Target: BrnT family toxin, from Bacteria.

Target sequence: MEKITRFEWDARNVGHIARHGVRPEETEEAFFGGPLFRRARKSLKAVFGRTDAGRYLFVVFVVKPGGVVRVVTARDMTAAERRYYRRDKEGLRDAEERVAGV

Starting binder sequence: EDEDEEEDIVINAVERFADFIAYLMRQREKAQKGDKKKSIKEMEKEVDKEVEKLKKEAKKRGSAEAVEAFEDFAGFFKDILKDIFN

A model of the two together, with the target as the first chain:
Amino acid sequence: MEKITRFEWDARNVGHIARHGVRPEETEEAFFGGPLFRRARKSLKAVFGRTDAGRYLFVVFVVKPGGVVRVVTARDMTAAERRYYRRDKEGLRDAEERVAGV
Amino acid sequence: EDEDEEEDIVINAVERFADFIAYLMRQREKAQKGDKKKSIKEMEKEVDKEVEKLKKEAKKRGSAEAVEAFEDFAGFFKDILKDIFN
């Protein structure tokens, strides 16, 4: 995935995620909290990630030129999604550590 | 203006669809031992039915781009369901 440079927020997408009790800052945290990324054929992407407070989020987004992320929606993971996330996280953990540059 | 309205249609549909996918997963989990769980193929059929509703709505507004976008993310979500339950 292209390197994230910034997030695009406006009243529209902030309002969408607020319906699930999700704030922009929590959504951004999910991109860096053990993220598991998925992509569609075109521009649509998703991430399963955790917030700093330990929340499990599923986020759908697009990436605009220059690594600008526009969030489409964000919600809590279902139990099935959390099990899938935990099952596959170990396989992606080494890649996450390399990207984060720890 | 029409592009802004089309973007709103797609964004609203993606949100509804992400919620619909969560609904399908929760219904499968509520199935007790002995109850018939929806198969992955049955869940995929439900995804296709929901996509047809979204496409019908987009066609009323004349948005061919939204119709194409809905087909793309239907495939996307079906792939996620397969990975979660396979």

Every structure and every effect on binding described here came out of a prediction model; these are reasonable guesses, not laboratory results.

## Candidate 1: position 11

Entry: isoleucine 11 to leucine, binder against the target, a predicted regression from the parent sequence. Residue 11 sits on the binder's first helix, against Val72 on a target strand. The leucine still met Val72, so the direct contact survived. Elsewhere, the binder's Asp72 lost its contact with the target's Lys42. The two side chains are equally greasy and equal in size, and the contacts do not really explain the drop. The parent sequence stayed as it was.

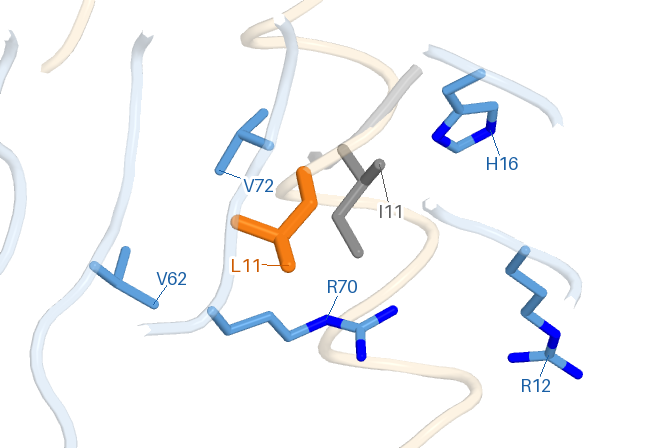
Close-up of isoleucine 11 to leucine, with the old side chain in gray, the new one in orange and target residues including Arg70 and Val72 in blue. In every panel, a dashed line is a polar contact in that particular model; the description keeps to bonds found in a majority of the models.

## Candidate 2: positions 15 and 76

Glutamate 15 to glutamine with phenylalanine 76 to isoleucine, effect: predicted unfavorable for binding. In the parent sequence, Glu15 on helix 1 touched the target's His16 and Thr73 and formed a salt bridge with Arg19. Phe76 on helix 3 lay across a broad patch from Arg38 to Ala46. Gln15 kept no steady contact, Ile76 only grazed Ala40, and the whole binder shifted. Losing the negative charge beside Arg19 probably hurt, but the pair cannot be separated. Neither mutation was kept.

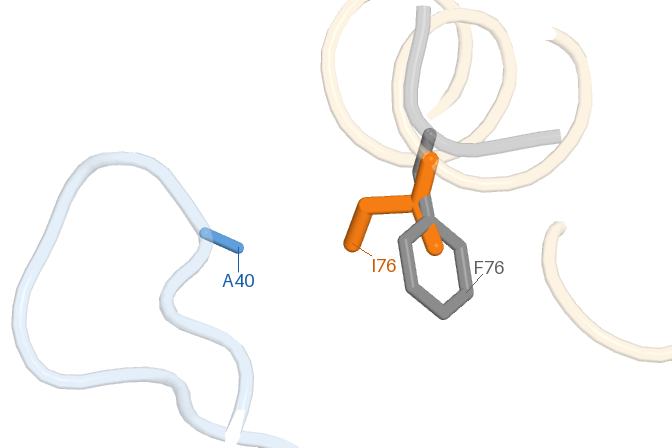
Close-up of phenylalanine 76 to isoleucine beside the target's Ala40, with the old binder laid onto the new pose.

## Candidate 3: positions 22, 72, 76 and 84

Here is the call for alanine 22 to serine, aspartate 72 to leucine, phenylalanine 76 to histidine and isoleucine 84 to valine: predicted binding was far down. In the parent sequence, Ala22 rested on the target's Arg75, Asp72 on Lys42, Phe76 on the strand and loop around Ala40, and Ile84 on the helix holding Ala80, Glu81 and Tyr84. The model could not place this candidate reliably, so there are no new contacts to read. Replacing Asp72 removed a negative charge near a lysine, a plausible part of the loss. All four mutations were dropped.

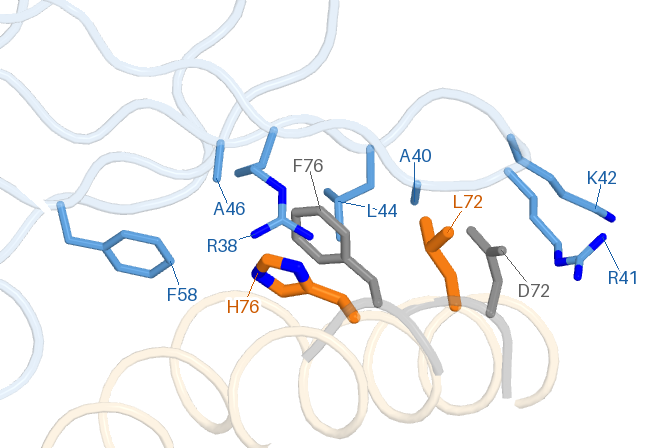
Close-up of phenylalanine 76 to histidine and aspartate 72 to leucine near the target's Ala40, Lys42 and Leu44, with the variant laid onto the earlier design's pose.

## Candidate 4: positions 72 and 76

Incorporating aspartate 72 to arginine and phenylalanine 76 to leucine was predicted to reduce affinity by a large margin. Both positions lie on helix 3, over the target's loop from Ala40 to Leu44. Again the model gave no trustworthy placement. Arginine would put a positive charge where Asp72 had met Lys42, and like charges repel, which may have contributed. The share owed to Leu76 is unknown. The parent sequence still stood unchanged.

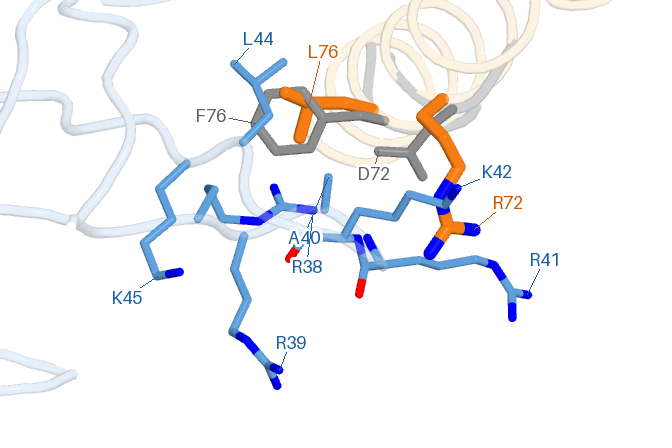
Close-up of phenylalanine 76 to leucine and aspartate 72 to arginine near the target's Arg38, Ala40 and Lys42, with the variant laid onto the earlier design's pose.

## Candidate 5: position 25

This binder, carrying methionine 25 to leucine, was predicted to underperform the parent sequence in binding the target. Met25 is on helix 1 and leaned on the target's Glu81. Leu25 reached both Thr78 and Glu81, so it lost nothing locally. The losses came from its neighbors: the binder's Glu29 gave up a salt bridge with Arg83, and Ile84 gave up its contact with Glu81. The shorter, branched leucine may have fitted less well here. Methionine was retained.

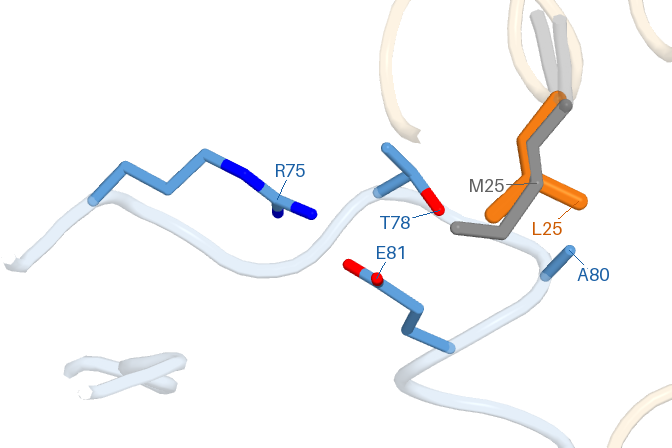
Close-up of methionine 25 to leucine, with the target's Thr78 and Glu81 among the residues drawn.

## Candidate 6: positions 10 and 68

Note: valine 10 to leucine with glutamate 68 to aspartate was expected to strengthen the complex with the target. Residue 10, on helix 1, had no steady target contact before or after. Glu68, on helix 3, had a salt bridge with the target's Lys42, and the shorter Asp68 lost it in this model. The binder's Phe77 gained contact with Val60. These small changes do not account for the improvement, and the two mutations were not tested apart. Both entered the new parent sequence.

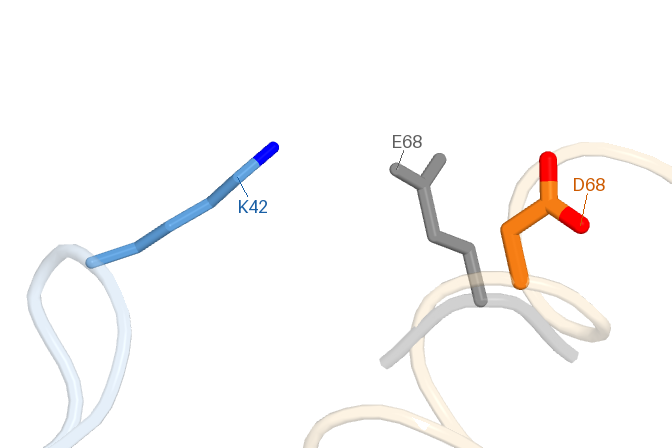
Close-up of glutamate 68 to aspartate beside the target's Lys42.

## Candidate 7: positions 8, 11, 18 and 77

Entry: aspartate 8 to methionine, isoleucine 11 to tyrosine, alanine 18 to isoleucine and phenylalanine 77 to tyrosine, binder against the target, a predicted improvement on the parent sequence. Met8 gave up a salt bridge with the target's Arg12 but still lay against it. Tyr11 covered Arg70 as well as Val72. Ile18 kept its backbone hydrogen bond to Arg75 and added contacts with Phe58 and Thr73. Tyr77 held on to Phe58 and gained a hydrogen bond to Glu81, though it lost Val60. The larger side chain at position 18 probably helped by covering more surface, but credit belongs to the group. All four were carried forward.

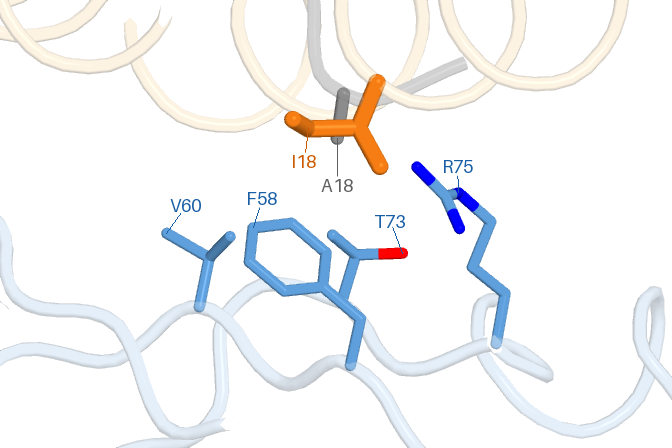
Close-up of alanine 18 to isoleucine, with the target's Phe58, Val60, Thr73 and Arg75 drawn.

## Candidate 8: positions 3, 22, 72 and 73

Glutamate 3 to arginine, alanine 22 to glycine, aspartate 72 to serine and phenylalanine 73 to alanine, effect: predicted strongly unfavorable for binding. In the parent sequence, the side chain of Asp72 hydrogen-bonded to the backbone of the target's Arg41 and Lys42, while Phe73 covered Leu44 and Val60. Ser72 made only slight contact with Arg41, and Ala73 reached nothing steadily. Gly22 also had a weaker hold near Arg75, and residue 3 had no steady contact either way. Removing the aromatic bulk at 73 likely exposed greasy target surface. None of the four was kept.

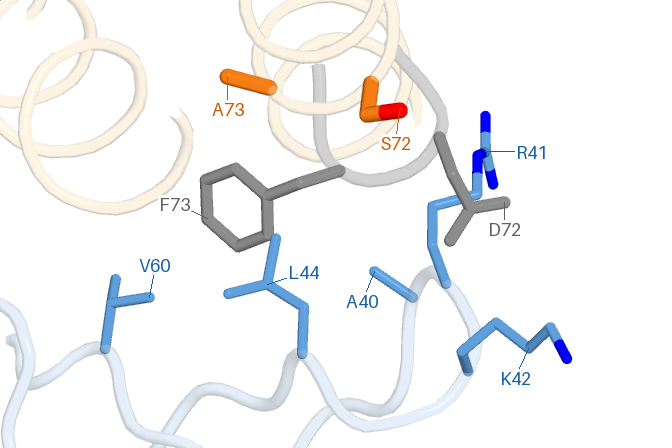
Close-up of aspartate 72 to serine and phenylalanine 73 to alanine near the target's Arg41, Lys42, Leu44 and Val60.

## Candidate 9: positions 21, 22, 68 and 73

Here is the call for isoleucine 21 to tyrosine, alanine 22 to threonine, aspartate 68 to glutamine and phenylalanine 73 to leucine: predicted binding was far down. Tyr21 touched the target's Arg75 and Glu81 as lightly as isoleucine had, and Thr22 even gained a hydrogen bond to Arg75. On helix 3, however, Gln68 lost the salt bridge with Lys42, and Leu73 kept Leu44 but not Val60. Swapping a charged side chain for a neutral one beside Lys42 may have cost something. The parent sequence was left alone.

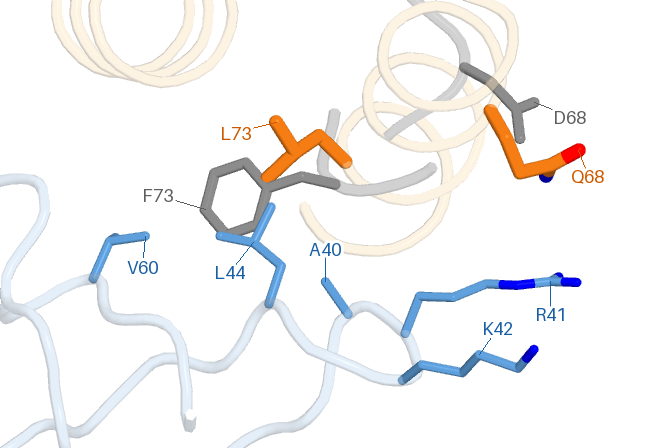
Close-up of phenylalanine 73 to leucine and aspartate 68 to glutamine near the target's Lys42, Leu44 and Val60.

## Candidate 10: positions 15, 21, 76 and 84

Incorporating glutamate 15 to arginine, isoleucine 21 to tryptophan, phenylalanine 76 to tryptophan and isoleucine 84 to glutamine was predicted to reduce affinity by a large margin. Arg15 kept a hydrogen bond to the target's His16 but lost the salt bridge with Arg19. Trp21 gained a hydrogen bond to Glu81, and Trp76 still covered Arg38, Arg39 and Ala46. Gln84 exchanged contact with Tyr84 for hydrogen bonds around Ala80 and Arg83. New polar contacts did not rescue the candidate; the positive charge placed near Arg19 is one likely problem. All four mutations were discarded.

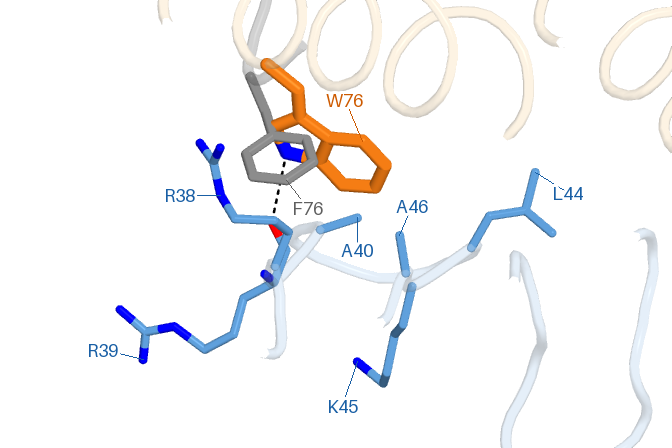
Close-up of phenylalanine 76 to tryptophan near the target's Arg38, Arg39 and Ala46, with the old binder laid onto the new pose.

## Candidate 11: position 29

This binder, carrying glutamate 29 to aspartate, was predicted to roughly match the parent sequence in binding the target. Glu29, on helix 1, hydrogen-bonded to the backbone of the target's Ala79 and Ala80 and rested on Ala79. Asp29 only brushed Ala79. The acid stayed but its side chain was shorter, which would explain the lost reach. Since the prediction hardly moved, these contacts seem to matter little. The mutation was not adopted.

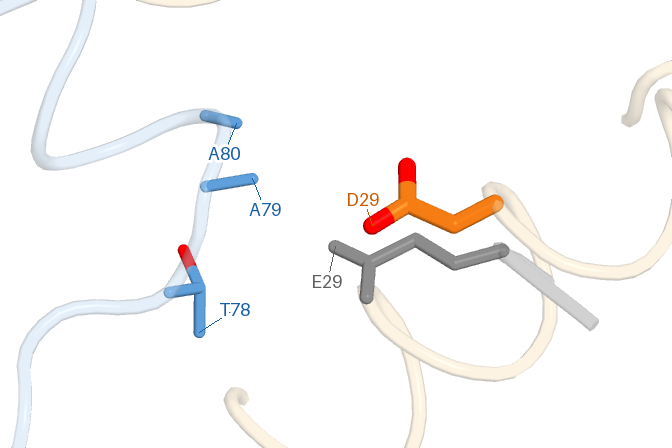
Close-up of glutamate 29 to aspartate near the target's Thr78, Ala79 and Ala80.

## Candidate 12: positions 7, 72, 73 and 76

Note: glutamate 7 to serine, aspartate 72 to glutamate, phenylalanine 73 to tyrosine and phenylalanine 76 to valine were together expected to weaken the complex with the target greatly. Glu7 had only a faint contact with the target's Lys64. The other three lay on helix 3 over the Arg38 to Leu44 stretch. No reliable placement came back, so new contacts cannot be described. Glu72 kept the negative charge but was longer, so charge alone may not be enough there. The parent sequence remained in place.

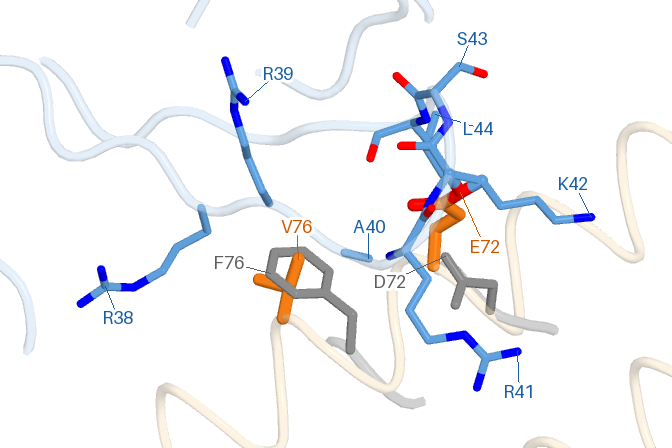
Close-up of aspartate 72 to glutamate and phenylalanine 76 to valine near the target's Arg38, Ala40, Arg41 and Lys42.

## Candidate 13: positions 7 and 85

Entry: glutamate 7 to tyrosine and phenylalanine 85 to tyrosine, binder against the target, with about no predicted change from the parent sequence. Tyr7 had no steady contact, little different from the glutamate before it. Tyr85, near the end of helix 3, rested on the target's Ala80 just as Phe85 had. Both rings are aromatic and similar in size, which fits the flat result. The salt bridge from the binder's Asp68 to Lys42 disappeared without visible cost. Neither mutation was carried forward.

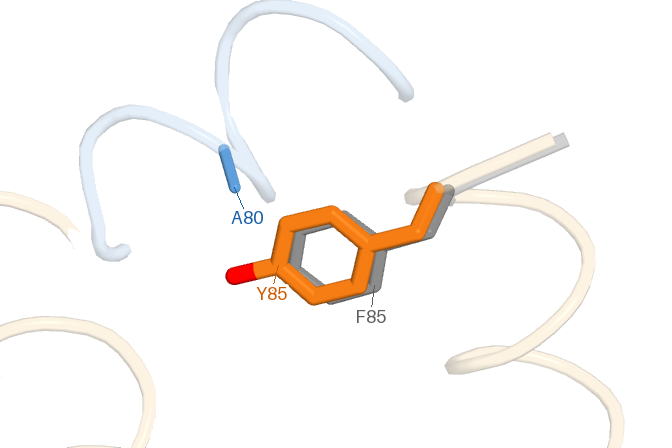
Close-up of phenylalanine 85 to tyrosine beside the target's Ala80.

## Candidate 14: positions 69 and 73

Alanine 69 to valine with phenylalanine 73 to leucine, effect: predicted strongly unfavorable for binding. Ala69, on helix 3, had only light contact with the target's Lys42 and Leu44; Val69 pressed more firmly on Leu44. Leu73 kept Leu44 but lost Val60, and the binder's Leu10 and Val14 lost contacts with Leu44 and Val60. Leucine is smaller than phenylalanine and not aromatic, which may explain the thinner coverage. This pair alone cannot say which mutation did the damage. Both were rejected.

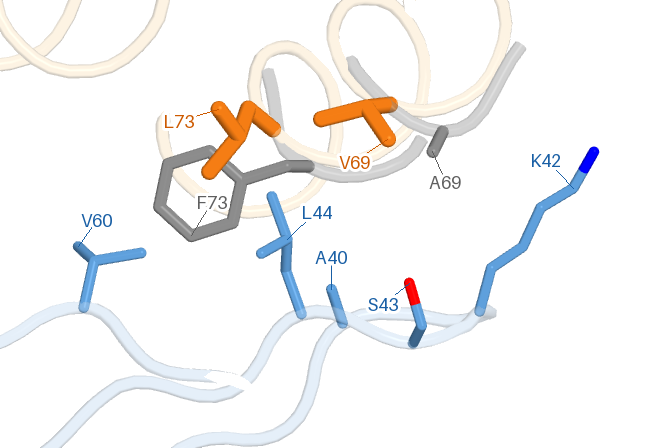
Close-up of phenylalanine 73 to leucine and alanine 69 to valine near the target's Lys42, Leu44 and Val60.

## Candidate 15: position 76

Here is the call for phenylalanine 76 to methionine: predicted binding was up. Phe76 had touched the target's Arg38, Arg39, Ala40 and Ala46, whereas Met76 kept only Ala40. Fewer contacts came with a better prediction, so the contact pattern does not explain the gain. Methionine's flexible, unbranched side chain may simply have settled more easily. As a single mutation, it earns the credit itself, and it joined the parent sequence.

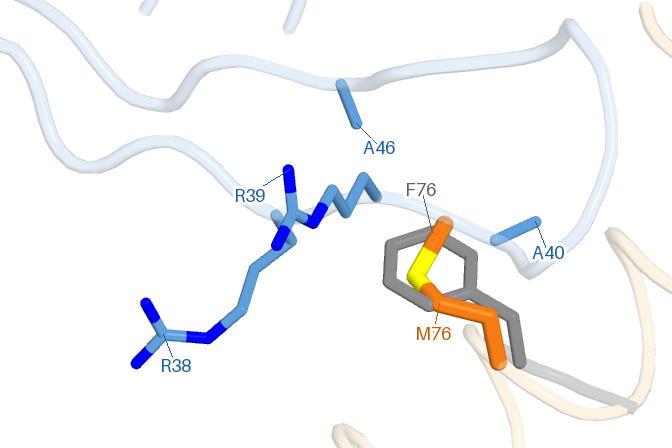
Close-up of phenylalanine 76 to methionine near the target's Arg38, Arg39, Ala40 and Ala46.

## Candidate 16: position 69

Incorporating alanine 69 to valine, this time alone, was predicted to reduce affinity by a large margin. Val69 had no steady contact with the target, where Ala69 had lightly touched Lys42 and Leu44. The binder's Ile18 lost Thr73 and its Ile84 lost Glu81, while Met76 gained Arg39. The added bulk probably did not suit this spot. The result also shows that this mutation is harmful without any change at 73. Alanine stayed.

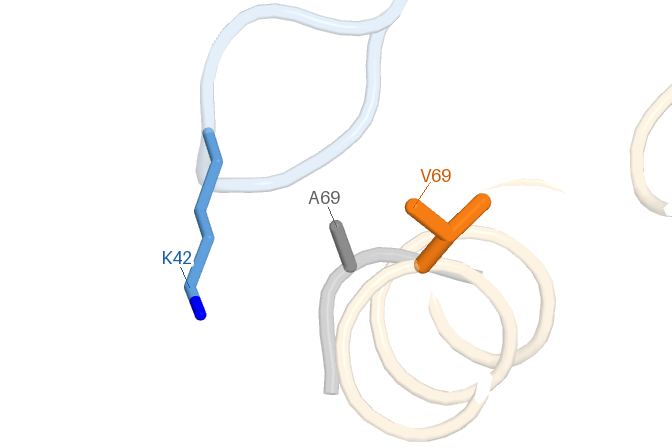
Close-up of alanine 69 to valine beside the target's Lys42.

## The resulting design

The best design was the parent sequence left by candidate 15. It carried methionine 8, leucine 10, tyrosine 11, isoleucine 18, aspartate 68, methionine 76 and tyrosine 77, and was predicted to bind far better than the starting sequence.

Final binder sequence: EDEDEEEMILYNAVERFIDFIAYLMRQREKAQKGDKKKSIKEMEKEVDKEVEKLKKEAKKRGSAEAVDAFEDFAGMYKDILKDIFN

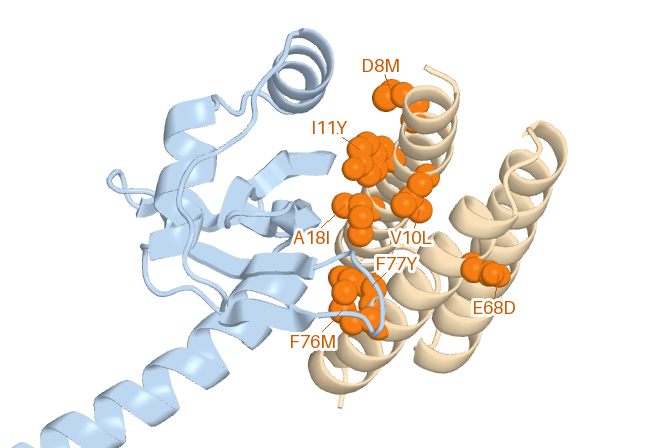
The whole final complex, with the target in pale blue, the binder in pale orange and the side chains that differ from the start as orange spheres.

## What this target wants from a binder

The predictions favored two binder helices laid over a surface that mixes greasy strand residues with many positive charges. On helix 1, positions 11, 14 and 18 carry the greasy contact with Val60, Val72 and Phe58. Tyrosine at 11 and isoleucine at 18 belonged to a winning group, while leucine at 11 lost alone. Methionine at 25 was preferred to leucine.

On helix 3, the clearest lessons are from single mutations: keep alanine at 69, and use methionine at 76. Phenylalanine at 73 covers Leu44 and Val60; alanine, leucine and tyrosine there all appeared in losing candidates, though never alone. Aspartate at 72 reaches the backbone of Arg41 and Lys42, and leucine, arginine, serine and glutamate all sat in losing groups. An acid at 15 suits the neighborhood of His16 and Arg19, with the same caution about grouped mutations.

Positions 29 and 85 tolerated close relatives. The predictions advise against adding positive charge beside the target's arginines and lysines, adding bulk at 69, or judging a mutation by its contact count alone.